The target is a bacterial transmembrane protein, or possibly one domain of it.

Target sequence: MNNYVVAPDTIVEFWWDAGSEKWFSKDEAFDETVRSRFLDIYEQAAEGHLDDWIEEPTGALALVILLDQFPRNMFRGTPRAYATDEKAKKIGLVALERGDHETVSEEINQFLAMPLMHSEDLVDQDACVMWMERVGTEQNIEYAKHHRDIIARFGRFPHRNAVLGRQSTEAEMDYLREGGYSG

Starting minibinder sequence: MTREEVLRLVREEAERDGFDFFIRKTYRRDRYTLVSIKVIKGDEEESQVALFDANGNFRVVKL

Computed backbone of the complex, before any changes:
């Protein structure tokens, strides 16, 4: 019964208040703040205990942030950072298809599409570009196209190979050596 | 699409695949209907969402 101490609004307001400076940078103190405050609720979301949050737009957005964004802060440099990407993607697509991007705040609505940007499936990458053209900034669109180009070229993100125990191809090694995208 | 029609479709799938389910909530808006579903397969539970567009076409998403 007390597993609702953290409400969807709490997640969304925390992420909104953090702002773009924190969203797109690596900051160890911020990572620790996310971990200390939200690890337990993340584990509940990952186990399906908060799936009913999808029933409302704010709840769906909170789940996507919790399952897609927070693992990247809390588990940086480990496979666990990606473990709930597929679940976040499914929830984000439901939210986008039902129009949640039209009811949540503008800058934060981009996060409904972020799980698509994180996918190693080219169809999802195409969908990400489409959605970012509708909800994102020019910078969001450029990032989406950049991620799509990587997947179109390699079929996966080479920067994840080491973390995931995947053997890089020679082309992927050359890409990484030339300063290719590192996440 | 009515609640009864959704229940029939989900029940047909449950009978084919051998699982139990119940509807947590049905939620209707102008452009969509969402049916939140709990599926029970032995000791495991799974959440599903049936999302219907205005024309009655739908997809089931397994969370």
């Amino acid at each position: 019964m007390n597993n609702y101490v953290v409400a969807p609004d709490t997640i969304v307001e925390f992420w909104w208040d953090a702002g773009s400076e924190k969203w797109f940078s690596k900051d160890e103190a911020f990572d620790e703040t996310v971990r200390s405050r939200f690890l337990d609720i993340y584990e509940q979301a990952a186990e399906g205990h908060l799936d009913d949050w999808i029933e409302e737009p704010t709840g769906a957005l909170a789940l996507v942030i919790l399952l897609d964004q927070f693992p990247r802060n809390m588990f940086r440099g480990t496979p666990r950072a990606y473990a709930t990407d597929e679940k976040a993607k499914k929830i984000g697509l439901v939210a986008l298809e039902r129009g949640d991007h039209e009811t949540v705040s503008e800058e934060i609505n981009q996060f409904l599409a972020m799980p698509l940007m994180h996918s190693e499936d080219l169809v999802d990458q195409d969908a990400c570009v489409m959605w970012m053209e509708r909800v994102g900034t020019e910078q969001n669109i450029e990032y989406a196209k950049h991620h799509r180009d990587i997947i179109a070229r390699f079929g996966r993100f080479p920067h994840r190979n080491a973390v995931l125990g995947r053997q890089s191809t020679e082309a992927e090694m050359d890409y990484l050596r030339e300063g290719g995208y590192s996440g | 699409m009515t609640r009864e029609e959704v229940l029939r479709l989900v029940r047909e799938e449950a009978e084919r695949d051998g699982f139990d389910f119940f509807i947590r909530k049905t939620y209707r808006r102008d452009r969509y209907t969402l049916v939140s579903i709990k599926v029970i397969k032995g000791d495991e539970e799974e959440s599903q969402v049936a999302l219907f567009d205005a024309n009655g076409n739908f997809r089931v998403v397994k969370l």

Nothing here is measured at the bench: both the structures and the outcomes are computed predictions.

Step 1 makes the edit V61→Q in strand 4 of the binder, where the valine rests against target K90 and V94. Predicted verdict for this variant: an impaired binder, so the starting design remains the current lead. The variant cannot be placed reliably on the target, leaving its contacts unknown. A polar amide is probably a poor substitute for a small hydrophobic group beside V94 and the hydrocarbon stem of K90.

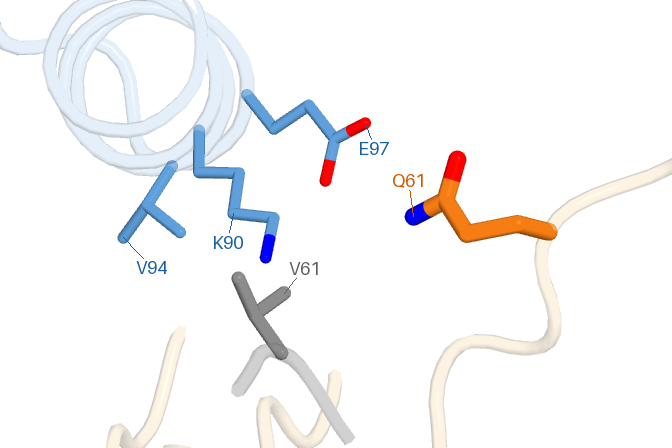
V61→Q laid onto the earlier design's pose, with the old side chain in gray, the new one in orange and target K90, V94 and E97 in blue. Throughout, dashed lines are the polar contacts of just the one model drawn; some don't hold up in repeat predictions, and the text doesn't count them.

Step 2 is Y32→E in binder strand 2, where the tyrosine lies against target R98. The variant is expected to bind less tightly than the current lead and is set aside. No trustworthy arrangement of the complex emerges. Glutamate could in principle pair with R98, but it also brings a negative charge near target E97, which may be the larger effect.

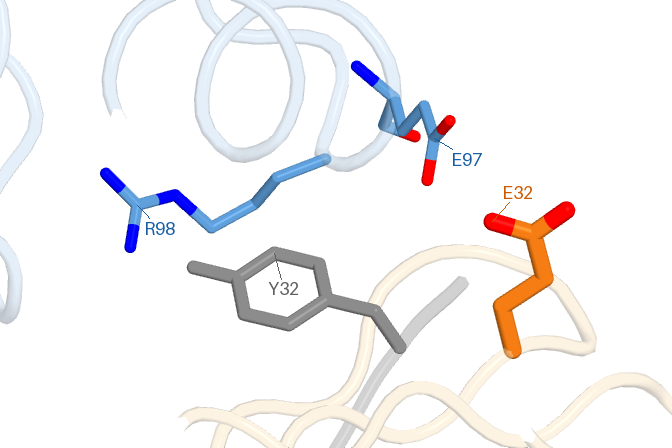
Y32→E beside target E97 and R98.

Step 3 combines Y32→V, R59→K and V61→T. Binder Y32 touches target R98, while in strand 4, R59 forms a salt bridge with target E97 and V61 meets target K90 and V94. Against this target, the variant is predicted to be a far worse binder than the current lead, and it is dropped. Its position is uncertain. Threonine adds polarity where glutamine fared poorly, and the other edits shorten contacting side chains, but their shares of the loss cannot be separated.

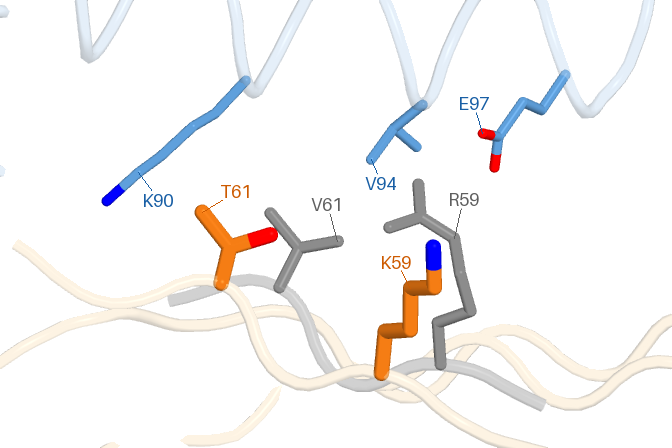
V61→T and R59→K laid onto the earlier design's pose, with target K90, V94 and E97.

Step 4 tries Y32→W, enlarging the binder ring that sits on target R98. According to the structural model, the edit leaves binding about the same, and the tyrosine stays. Tryptophan leans on R98 too. Either flat ring can lie along an arginine, and the extra surface apparently finds nothing more to do.

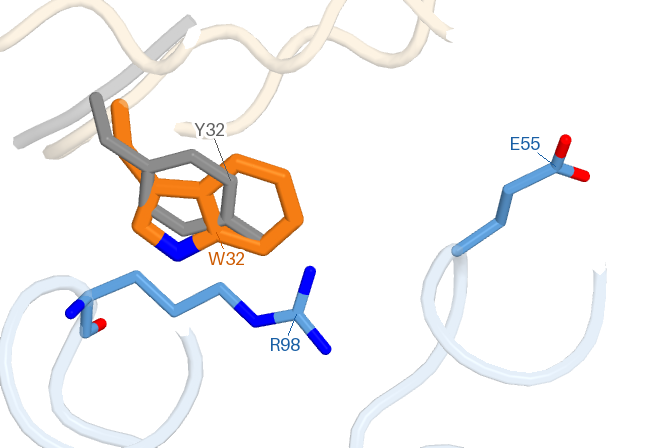
Y32→W with target E55 and R98.

Step 5 is Y27→I in binder strand 1, where the tyrosine touches target E56 and hydrogen-bonds to it. Computed verdict on the change: strongly stabilizing for binding. This variant becomes the current lead.

I27 sits against target E55 instead, and its neighbors rearrange. Binder R29 takes over from K25 as the salt-bridge partner of target E56, while binder R24 gains a salt bridge to target D52 and packing against E55. A compact hydrophobic side chain may suit the stem of E55 while leaving the arginines room to reach this acidic patch.

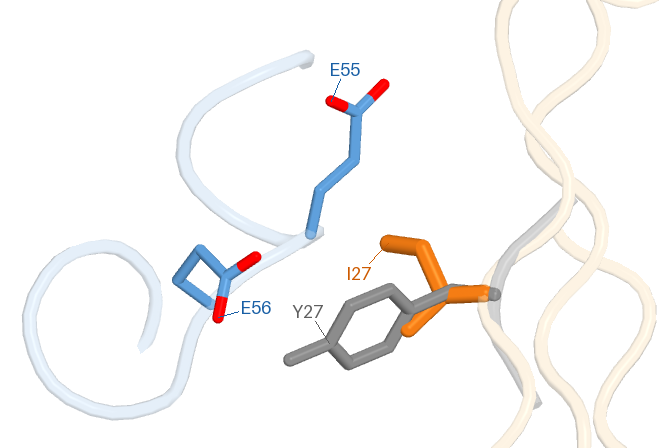
Y27→I next to target E55 and E56.

Step 6 brings together K38→H, S47→K and L63→V. Binder K38, in strand 2, only grazes target G48 and D51. S47, in strand 3, touches and hydrogen-bonds to D51, and the binder's terminal L63 rests on target D51 and I54. Predicted verdict for this variant: a severely impaired binder, not carried forward. There is no dependable complex to inspect. Losing the serine hydroxyl or shortening the leucine could each be costly, but no edit is isolated.

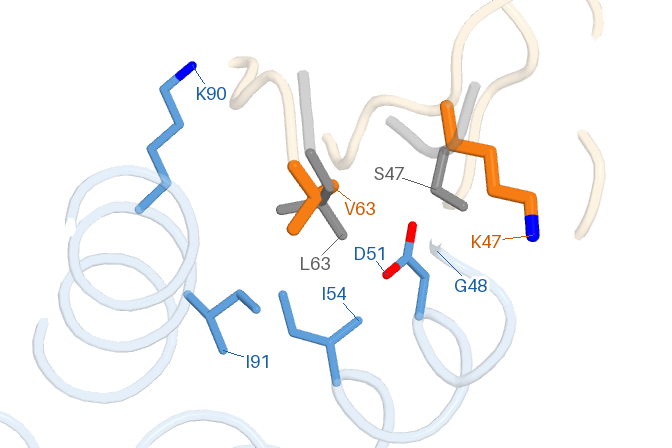
L63→V and S47→K with target G48, D51, I54, K90 and I91.

Step 7 pairs Y32→Q with L63→W, changing the binder residue on target R98 and the one on target D51 and I54. The variant is expected to bind far less tightly than the current lead, and both edits are dropped. The prediction does not settle on a binding mode. Tryptophan may be too bulky for the leucine's place, although this step alone cannot clear the glutamine.

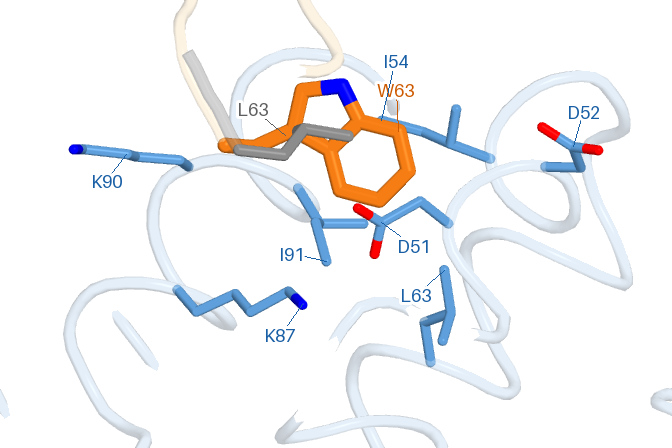
Binder L63→W among target D51, D52, I54, K87, K90, I91 and the target's own L63.

Step 8 is R8→E, a charge reversal in the binder's helix, where the arginine has no lasting contact with the target. The variant is predicted to be about as good a binder as the current lead, which keeps R8. Glutamate makes no steady contact either, so the position is probably too remote for its charge to matter.

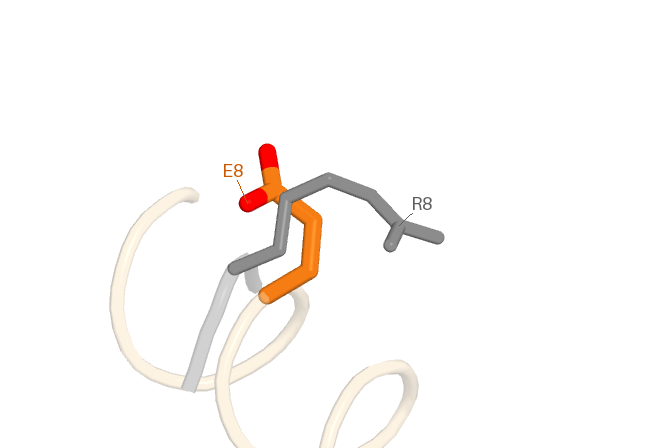
R8→E, with no target residue close enough to be drawn.

Step 9 tests L63→F, putting a ring in place of the binder leucine that meets target D51 and I54. In the structural model, binding is essentially unaffected, and the leucine is retained. Phenylalanine keeps those contacts and extends to target K90 and I91. Nearby, binder V49 replaces L51 against target V94, and binder R59 gains packing on E97, while R24 loses its packing on E55. The gains and losses may simply cancel.

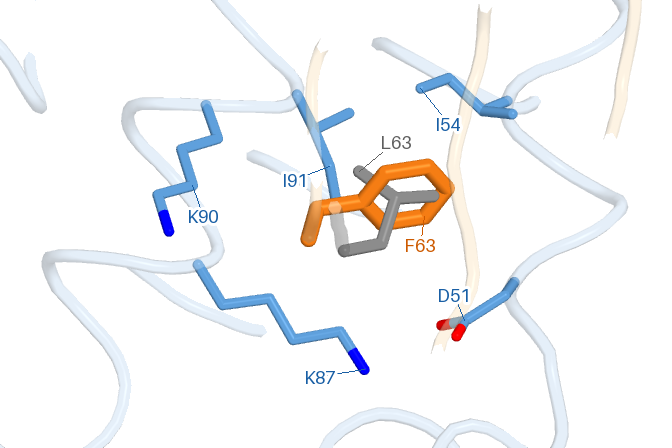
L63→F with target D51, I54, K87, K90 and I91.

Step 10 makes the edits R24→K and E46→R. Binder R24, in strand 1, lies against target D52 and E55 and forms salt bridges with both; E46, in strand 3, has no regular partner on the target. Computed verdict on the pair: stabilizing for binding. Both edits enter the current lead.

K24 keeps only the bridge to D52, and R46 makes no steady contact. Binder K25 trades packing on target E55 for a salt bridge, S36 loses its packing there, and binder R59 settles against target L93 and E97. These shifts do not clearly explain the gain. A more positive binder may suit the acidic site, but neither edit can be credited alone.

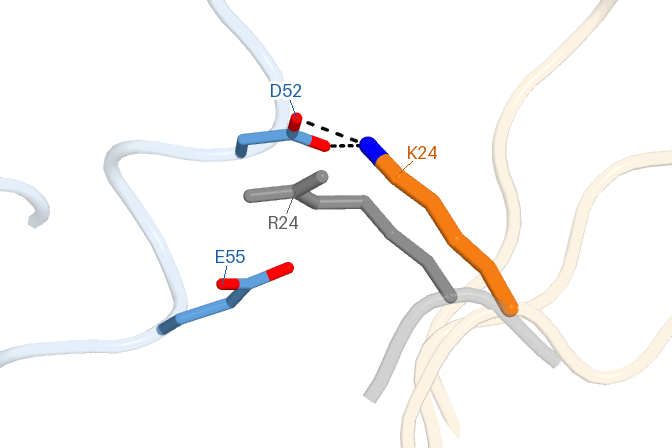
R24→K facing target D52 and E55.

Step 11 combines Y32→F, Q48→Y and R59→K. Binder Y32 contacts target R98, Q48 in strand 3 has no consistent contact, and R59 lies along target L93 and E97, pairing with the latter's charge. Predicted verdict for this variant: a greatly impaired binder, so the current lead stands. Its placement is too doubtful to give contacts. R59→K also features in the large loss at step 3, hinting that positive charge is not enough there, though lysine is never tested alone.

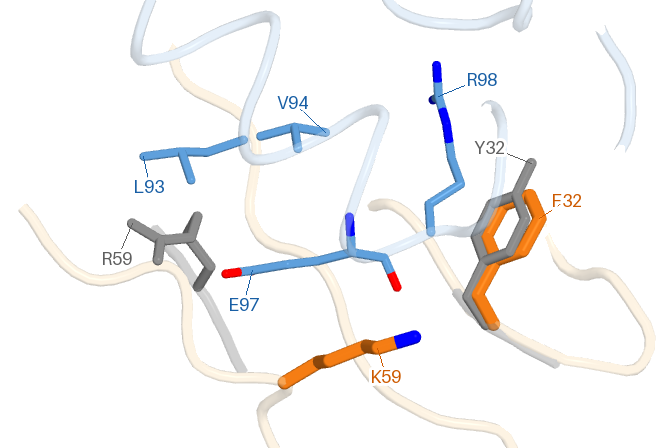
R59→K and Y32→F laid onto the earlier design's pose, with target L93, V94, E97 and R98.

Step 12 introduces I27→K and L34→K. Binder I27 rests on target E55, and L34, in strand 2, on target R98. The variant is expected to bind much less tightly than the current lead and is discarded. No reliable complex is obtained. Both edits exchange hydrophobic packing for charge, and K34 could be repelled by R98; either or both may be responsible.

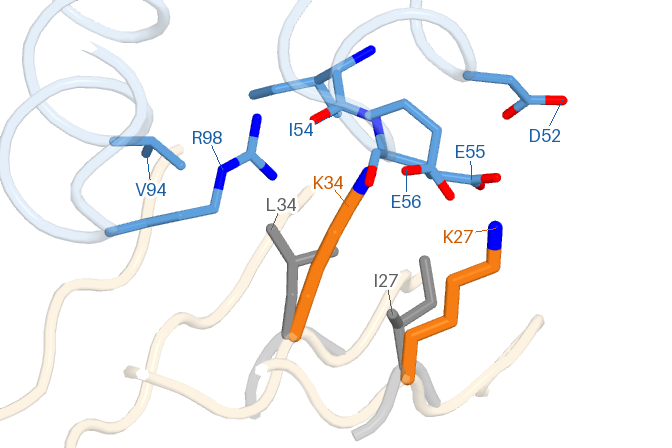
L34→K and I27→K laid onto the earlier design's pose, with target D52, I54, E55, E56, V94 and R98.

Step 13 applies K24→R, D53→L and R59→M. Binder K24 pairs with target D52, binder D53 in strand 3 has no steady contact, and R59 touches target L93 and E97, with a salt bridge to E97. Against this target, the variant is predicted to be a better binder than the current lead, and it takes over with all three edits.

M59 gives up the salt bridge but spreads across target L93, V94 and E97, while L53 just brushes E97 and R98. The restored R24 bridges target D52 and E55, and binder K38 also pairs with D52. Some contacts go, including binder K25 with E55 and L51 with V94. Methionine plausibly suits the hydrophobic face of this target helix, and removing the aspartate may ease repulsion from E97, but the gain belongs to the set.

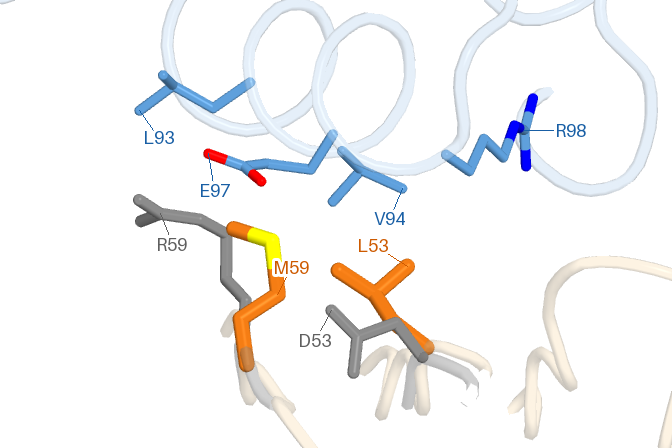
R59→M and D53→L with target L93, V94, E97 and R98.

Step 14 is R24→N, replacing the binder arginine that bridges target D52 and E55. According to the structural model, binding is about unchanged, and R24 stays. Asparagine scarcely reaches either acid, and binder S36 loses its hold on E55, but binder K25 forms a salt bridge there. The neighboring lysine may be compensating, which would make the arginine replaceable.

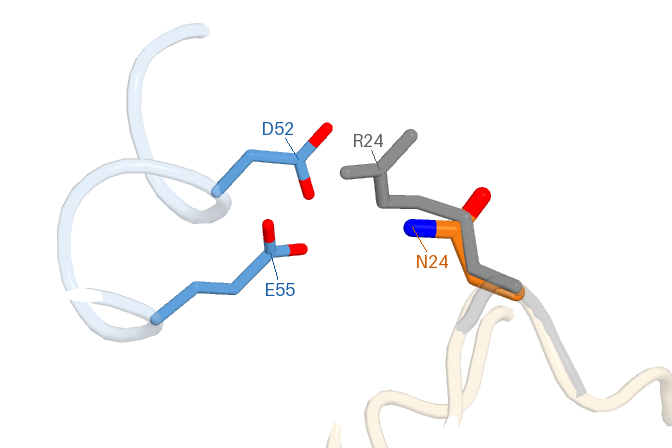
R24→N near target D52 and E55.

Step 15 is V49→Y in binder strand 3, where the valine sits on target I54. Computed verdict on the change: neutral for binding, and it is not adopted. Tyrosine keeps the I54 contact and adds packing and a hydrogen bond to target E55. Among other shifts, binder R24 lets go of target D52, and L34 moves from target R98 to E55. The larger side chain seems to redistribute contacts without a net benefit.

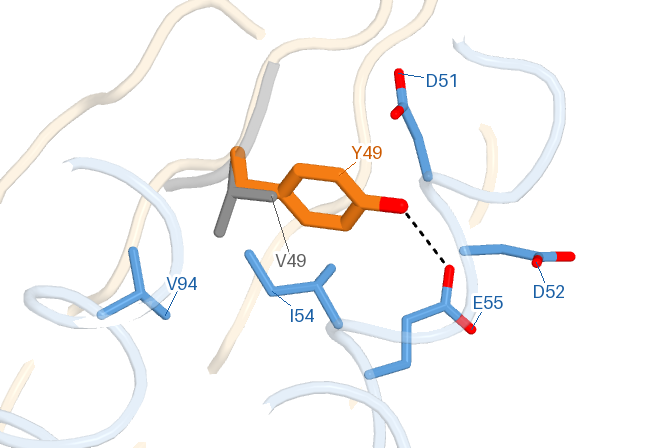
V49→Y among target D51, D52, I54, E55 and V94.

Step 16 tests Y32→Q by itself, at the binder position lying on target R98. Predicted verdict for this variant: a roughly equivalent binder, so the current lead keeps Y32. Glutamine still lies against R98 and hydrogen-bonds to its backbone, while binder R31 loses its salt bridge with target E102. A ring therefore appears optional. This points toward charge as the trouble in step 2 and toward L63→W in step 7, although those variants were built on different leads.

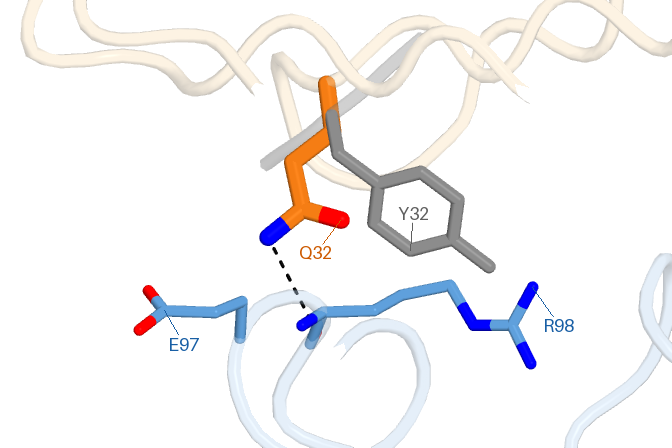
Y32→Q beside target E97 and R98.

Step 17 is L63→N, exchanging the binder leucine on target D51 and I54 for a polar residue of similar size. The variant is expected to bind less tightly than the current lead, and the leucine stays. Asparagine makes only glancing contact with target D51 and K87 and no longer reaches I54. Binder L34 also leaves target R98, though L51 regains V94. Since phenylalanine is tolerated here, the likely cost is the loss of hydrophobic cover over I54.

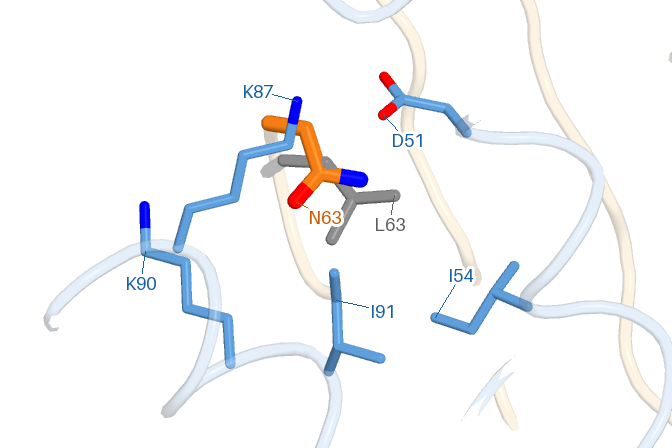
L63→N with target D51, I54, K87, K90 and I91.

The best design overall is the variant from step 13, which differs from the start by Y27→I, E46→R, D53→L and R59→M. It is predicted to bind far better than the starting design, and its interface is modelled with confidence.

Final sequence: MTREEVLRLVREEAERDGFDFFIRKTIRRDRYTLVSIKVIKGDEERSQVALFLANGNFMVVKL

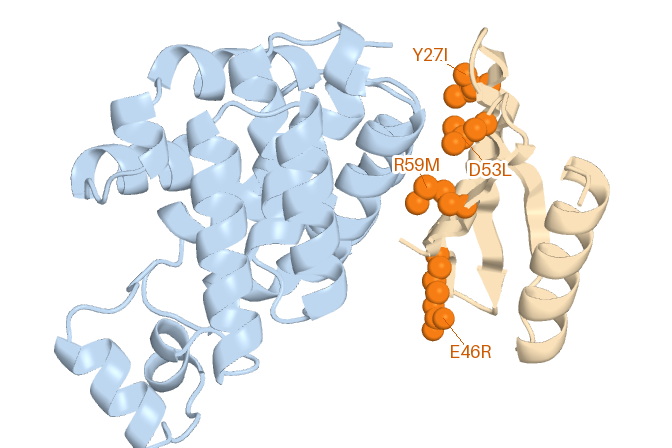
The whole final complex, with the target in pale blue, the binder in pale orange and the side chains that differ from the start as orange spheres.

For this target, the predictions favor a sheet that lays hydrophobic side chains across the target's helices. Binder V49 and L63 cover target I54, V61 meets K90 and V94, and M59 spans L93, V94 and E97. Binder Y32, L34 and L51 gather around target R98. Position 27 does much better with isoleucine than with tyrosine, the only gain traced to a single edit. There is some latitude, without evident benefit, for tryptophan or glutamine at 32, tyrosine at 49 and phenylalanine at 63.

Around that packing, the predictions favor basic and small polar residues facing the target's acids. Binder R24 and K38 pair with target D52, R24 also with E55, R29 with E56 and R31 with E102, though the bridges from R24 and R31 can each be lost when other contacts form. Binder S36 and S47 hydrogen-bond to target E55 and D51, respectively, and K62 makes a backbone hydrogen bond with target K90.

The predictions disfavor polar amides at binder positions 61 and 63 and a negative charge at 32. Lysine at 27, 34, 47 or 59, and valine or tryptophan at 63, also call for caution, though these appear only alongside other edits.